The starting design is a nanobody of 125 residues, modelled against a flavodoxin from Bacillota. Its CDR1 and CDR2 rest on a helical face of the target, while CDR3 reaches into the neighbouring loops.

Target sequence: MKRAVIYYSLSGNTEKYAKDLAHEIGADLIKIKMKNPLPNVKWKQFLIGGRQAIFHEKPEIEHLSQNMDQYDEIIIGTPIWAGQAASPINTVLERKEIAEKATAVFTLSGSGNNTKCAARLRKELPNLKTVSSFVDMNNETAKENPEKLRELVKEIQNGEK

Starting nanobody: QVQLVESGGGSVQAGGSLRLSCAASGYTGSIQILGWFRQAPGKEREGVAALIRIDGSTYYADSVKGRFTVSLDNAKNTVYLQMNSLKPEDTALYYCAAFEPLYYSEDSGDVIKYWGQGTQVTVSA

Co-folded model of the target and the binder:
């Protein structure tokens, strides 16, 4: 079983859990980068990111150098923007070879609520089995994230059956 | 309470133009994302064009780029959609929308959404 964790991270919180997950399941770690990154000004990130999520935009991303054909399963990591996945995820999931292999998603949010994102991704990803929600460190329930990660690892590895 | 009222819809032959208007009342300065969605019969509502008030930046769906222009008259609190080179595929109910995002970059905070009742655009071959 060859796996990749493909993720987008703006502030590094999603990246932290992507790294930990990839280590635990022995997966390659693949970072999504926008060709035109959001400005490094918080109010602009807030408004532009929000617009992109609301309108389901597909910003251009830098080329993913890895050959996706080598992977049997893909795990998607994303922050939640305005109730949805971060917009670069929309661009990546246009690639059918990625979308068909996506079996798990984890999300990073301030509140832990990923209900709208999960509902949309279950419609778009034909083989999606598991969606897990982590909270950022400003939420006191973030101390539960390590157990959620262990549960996600178990679900991914049990899915080998 | 913000209310949005669309106008300017109608019937036009392919290649024609229409200009939609969306008058906002009860507007607060906190609303920064404004735009247009459309819904054709039997299809899901889709985003067409958006504008961020404070910096004037715009977004257009690929299907309308180069043909549609979104703009804002701040003095009148009115959002416009100029639709040129119209195609039968543009036939839909067009909704004005305004959004007040309640999140920071990695928060799933809700968006306050304001919708108009829609204005019909019909493009005949």

Every structure here is computed, and every effect on binding is read from those models rather than measured. Numbering runs sequentially along each chain, not by an antibody scheme. Mutations are always in the binder, and each step starts from the running best.

The first step is I33->T in CDR1, where isoleucine lies against target L47 and R51. Were the binder to take it on, the predicted result would be a large loss of binding. The variant finds no reliable pose. Threonine is shorter and more polar, so it probably covers this greasy patch poorly.

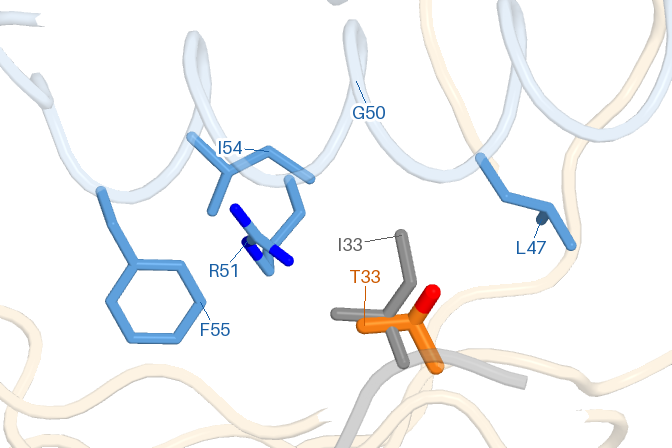
I33->T near target L47, R51 and F55, with the old side chain gray, the new one orange and target residues blue. Here and below, any dashes link polar atoms that lie close in one sampled model; a bond that most other predictions lack is treated as absent in the text.

Let's talk about Y59->F, D107->W and V111->N. Binder Y59 touches target R51, F55 and E57, D107 skims the target around W81 and S111, and V111 meets target A82. The trio is predicted to hurt binding badly. With no dependable model of the complex, no single mutation can be blamed.

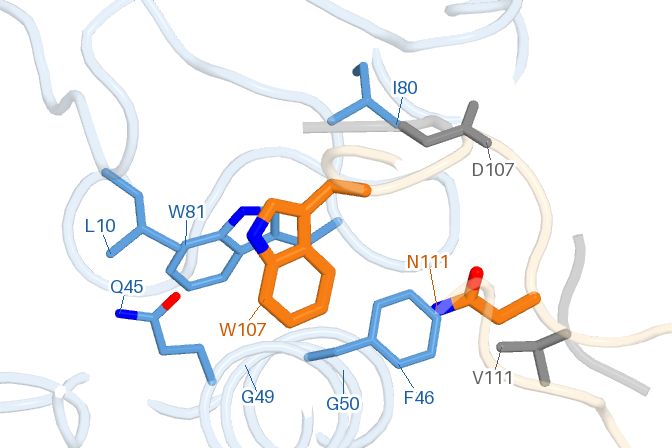
D107->W and V111->N near target L10, F46 and W81.

Next come I33->R, I54->T and F99->W. Binder I33 contacts target L47 and R51, binder I54 sits on target W43, and binder F99 covers target I54 and F55. If these mutations are made, predicted binding is far poorer. No convincing pose emerges. Charge repulsion from target R51 or crowding by tryptophan could contribute.

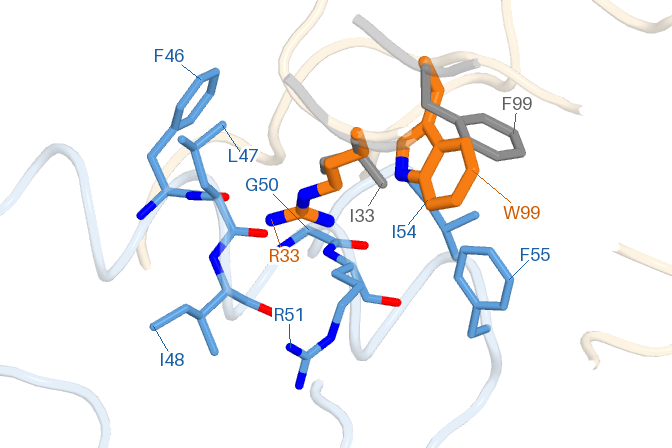
I33->R and F99->W near target L47, R51, I54 and F55.

Now take I52->V, S105->N and E106->V. Binder I52 touches target L47, I48 and R51, S105 grazes target I80 and W81, and E106 hydrogen-bonds to target L10 and S11. This variant is predicted to bind less strongly than the running best. Binder V52 loses target I48, and V106 trades the glutamate's bonds for packing on target L10, Q45 and F46 and a backbone bond to W81. A new bond from binder N105 to target D136 apparently fails to compensate.

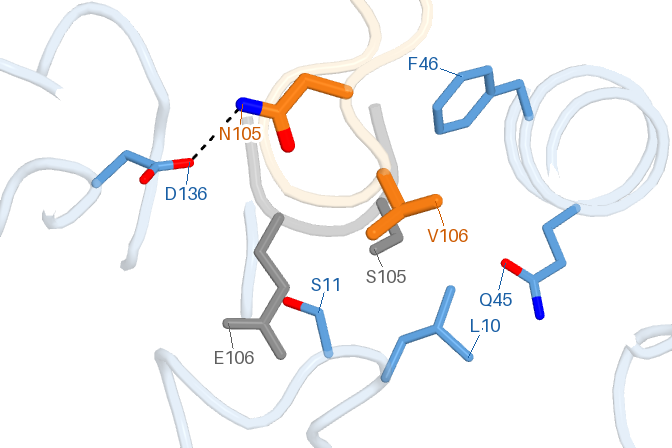
E106->V and S105->N near target L10, S11, F46 and D136.

I33->V trims one carbon from the side chain touching target L47 and R51. Adding it should, by prediction, make binding much weaker. Valine keeps R51 but no longer reaches L47. Since it is nonpolar and fails as threonine does, reach seems to matter here as well as greasiness.

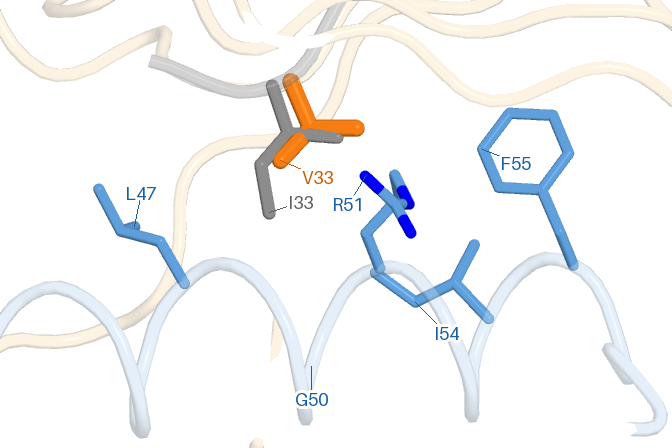
I33->V near target L47, G50 and R51.

Another step combines I33->Y, at that same L47 and R51 patch, with E106->N and S108->T. Binder E106 bonds to target L10 and S11, while S108 brushes target I80 and S109 to S111. Were the binder to adopt all three, the expected result would be a steep loss of binding. The pose becomes uncertain. Position 33 is a suspect, but its effect is not isolated.

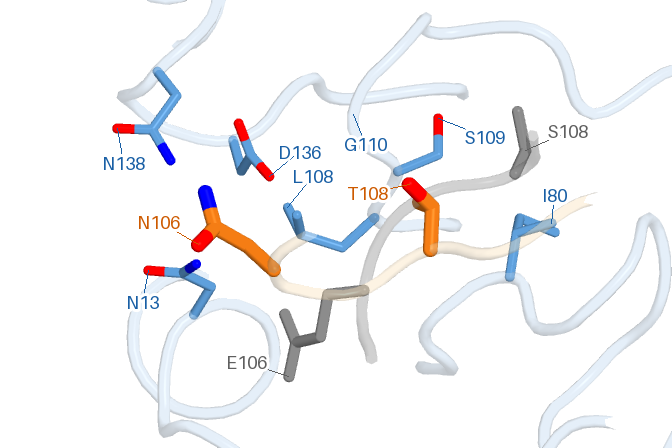
E106->N and S108->T near target N13, I80 and D136.

Let's turn to A50->N, T58->Y and S108->N. Binder A50 nestles against target R51 and F55, T58 grazes R51, and S108 skims the target around G110. Together they hurt predicted binding. Binder N50 gains hydrogen bonds to target R51 and E57, but binder Y59 loses R51 and F55, and the other two new residues make little contact. The larger residue at 50 may displace the tyrosine.

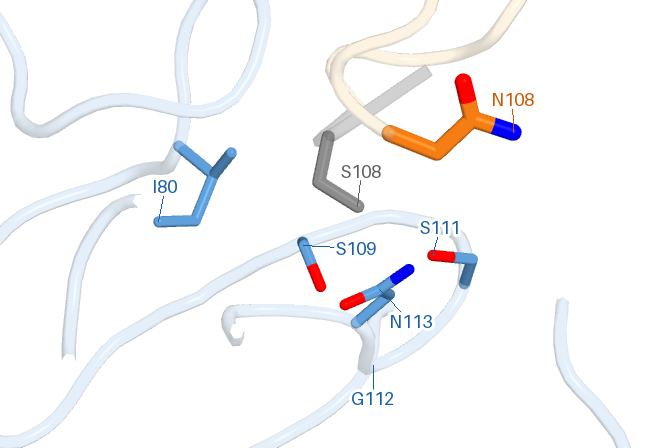
S108->N near target I80, S109 and S111.

T58->Y returns with Y59->N and S108->H. Binder T58 and S108 touch the target only lightly, whereas Y59 lies on target R51, F55 and E57. If these mutations are made, predicted binding is comparable, and the running best stays. Binder N59 retains only E57, Y58 still grazes R51, and H108 has no lasting contact. The tyrosine at 59 thus looks dispensable, at least in this combination.

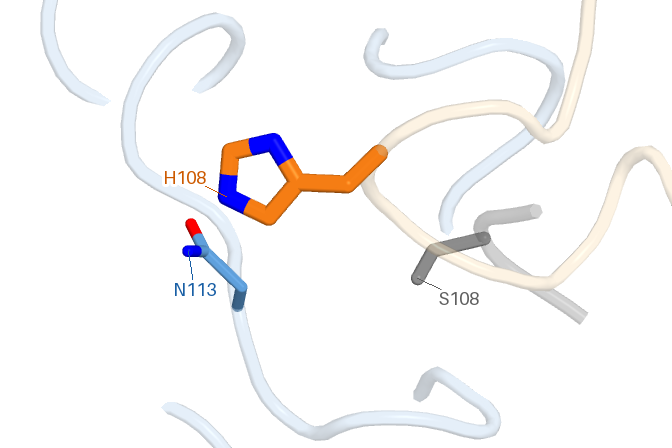
S108->H near target N113.

Y59->E alone replaces that ring on target R51, F55 and E57. The variant is computed to bind far less strongly than the running best, and it settles into no trustworthy pose. Because neutral asparagine was tolerated, a negative charge beside target E57 is a likelier cause than the missing ring.

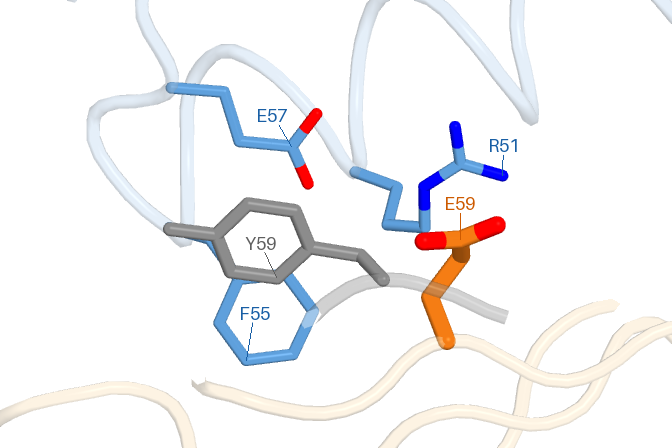
Y59->E near target R51, F55 and E57.

S30->N changes a CDR1 residue with no persistent target contact. Adding it should make predicted binding tighter, and it is carried forward. The asparagine also stays clear of the target, yet hydrogen bonds appear from binder S105, E106 and D107 to target D136, S11 and L10, respectively. The contacts do not explain this distant effect.

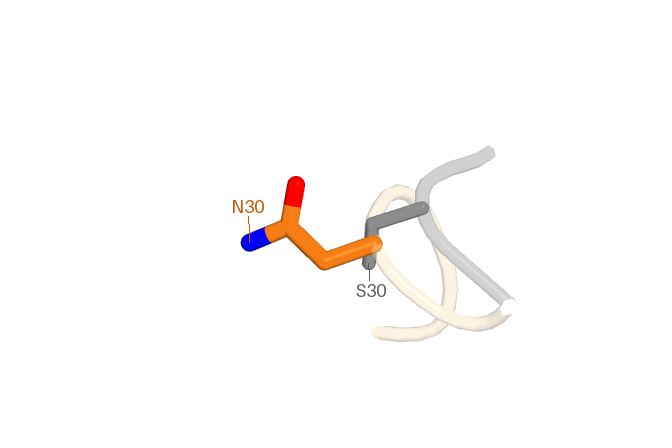
S30->N, with no target residue close enough to draw.

Consider I52->V, Y103->R and V111->R. Binder I52 touches target L47, I48 and R51, Y103 now only grazes target F46, and V111 rests on target I54 and A82. Were the binder to take these on, the modelled result would be a large loss of binding. The pose shifts, binder V52 again loses target I48, and R111 loses steady contact. A long, charged side chain probably suits the nonpolar site at 111 poorly.

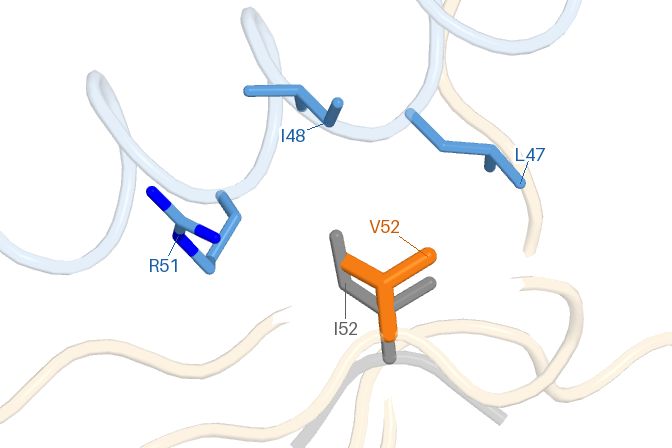
I52->V near target L47, I48 and R51.

Let's look at P101->L, G109->S and D110->E in CDR3. Binder P101 now touches target L47, G109 pairs its backbone with target I80 and A82, and D110 brushes target A82 and G83. The set helps predicted binding and joins the running best. Binder L101 spreads over target F46, L47, G50 and A82, although binder I33 lets go of L47. Binder S109 keeps the backbone pairing, extends it to target G83 and touches F46, while E110 bonds to target S111. Fuller packing and added hydrogen bonds plausibly share the credit.

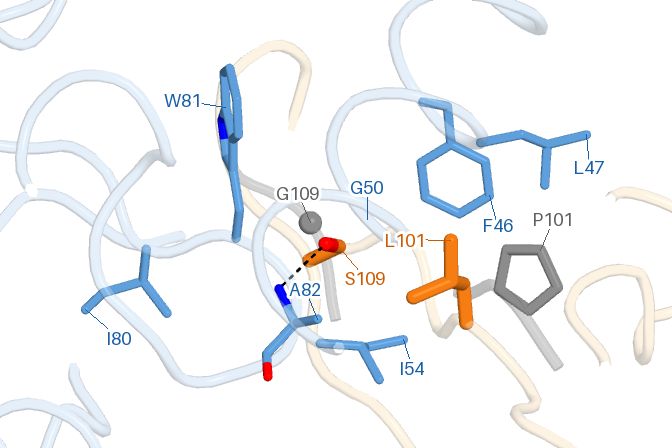
G109->S and P101->L near target F46, L47, I80 and A82.

The next set is Q32->D, I54->R and Y104->T. Binder Q32 lies on target L47, binder I54 on target W43, and Y104 on target G110 and S111. If these mutations are made, binding is predicted to be better, so all three are kept. Binder D32 retains L47, R54 spans W43 and L47, and T104 keeps only G110. Binder D55 also reaches target W43. Arginine's long chain and positive charge can both suit an aromatic ring, though its share of the gain is unknown.

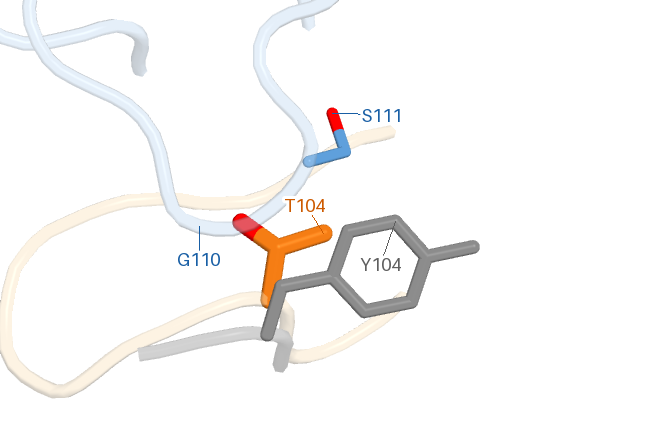
Y104->T near target G110 and S111.

Now come D32->W, R54->V and L101->F. Binder D32 touches target L47, R54 covers target W43 and L47, and L101 meets target F46, L47, G50 and A82. The variant is predicted to bind much less strongly than the running best. Binder W32 and V54 keep the same partners, but F101 gives up target L47 and A82 while gaining target I54, and binder F99 loses target F55. The rigid ring may fit worse than leucine and disturb its neighbours.

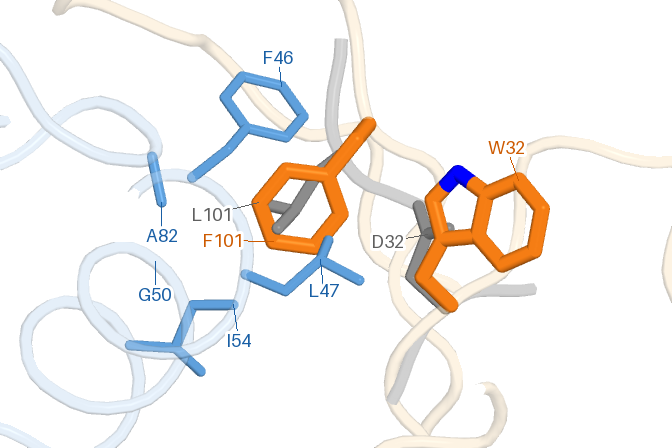
L101->F and D32->W near target F46, L47 and I54.

Take D32->E, E106->R and S109->Q. Binder D32 touches target L47, E106 now rests on target S11, and binder S109 bonds to the target backbone at I80, A82 and G83. Adding these should make modelled binding weaker. Binder E32 keeps L47, R106 makes only glancing contact, and Q109 gains target W81 and a bond to F46 but loses G83. Binder S105 also loses its bond to target D136, suggesting that the longer side chains unsettle CDR3.

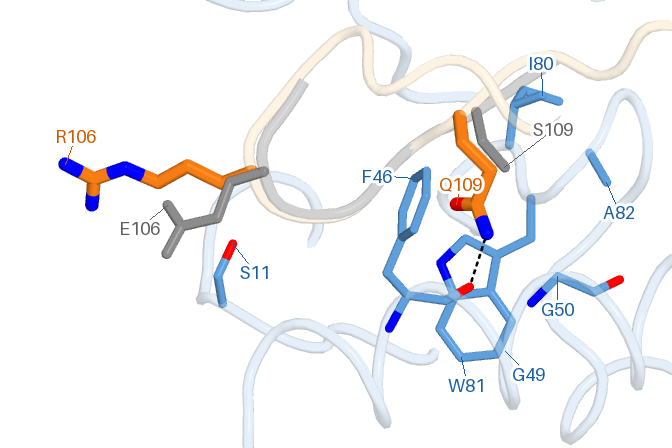
S109->Q and E106->R near target S11, F46, W81 and A82.

The overall best carries S30->N, Q32->D, I54->R, P101->L, Y104->T, G109->S and D110->E. It is predicted to bind far better than the start, with a confidently modelled interface.

Final sequence: QVQLVESGGGSVQAGGSLRLSCAASGYTGNIDILGWFRQAPGKEREGVAALIRRDGSTYYADSVKGRFTVSLDNAKNTVYLQMNSLKPEDTALYYCAAFELLYTSEDSSEVIKYWGQGTQVTVSA

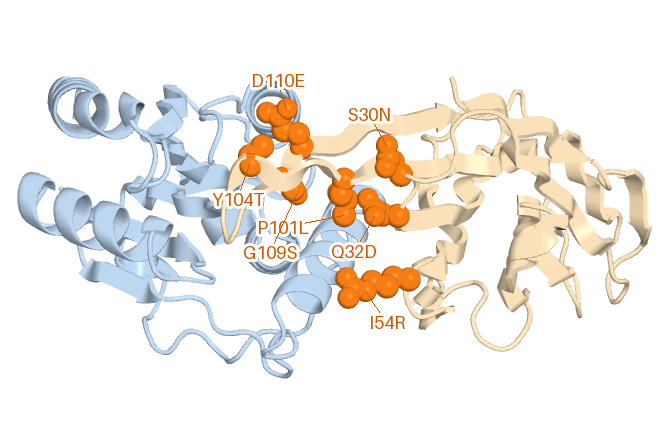
The final complex, with the target pale blue, the binder pale orange and side chains that differ from the start as orange spheres.

The predictions favor closely fitted cover of the target's helical face, from W43 to F55. On the binder, that means isoleucine at 33 and 52, alanine at 50, phenylalanine at 37 and 99, leucine at 101 and valine at 111, with arginine at 54 over target W43. Along the target's loops they favor polar CDR3 residues: binder S105 bonding to target D136, D107 to target S11, a small serine at 109 pairing with the target's I80 to G83 backbone, and E110 reaching target S111. Asparagine at binder 30 helps for unclear reasons.

The clearest predicted hazards are shortening binder residue 33 and placing a negative charge at 59. Sets that bring bulk to 101 or 109, remove glutamate from 106, or make 111 polar also fare worse, although those preferences rest on mutations tested together.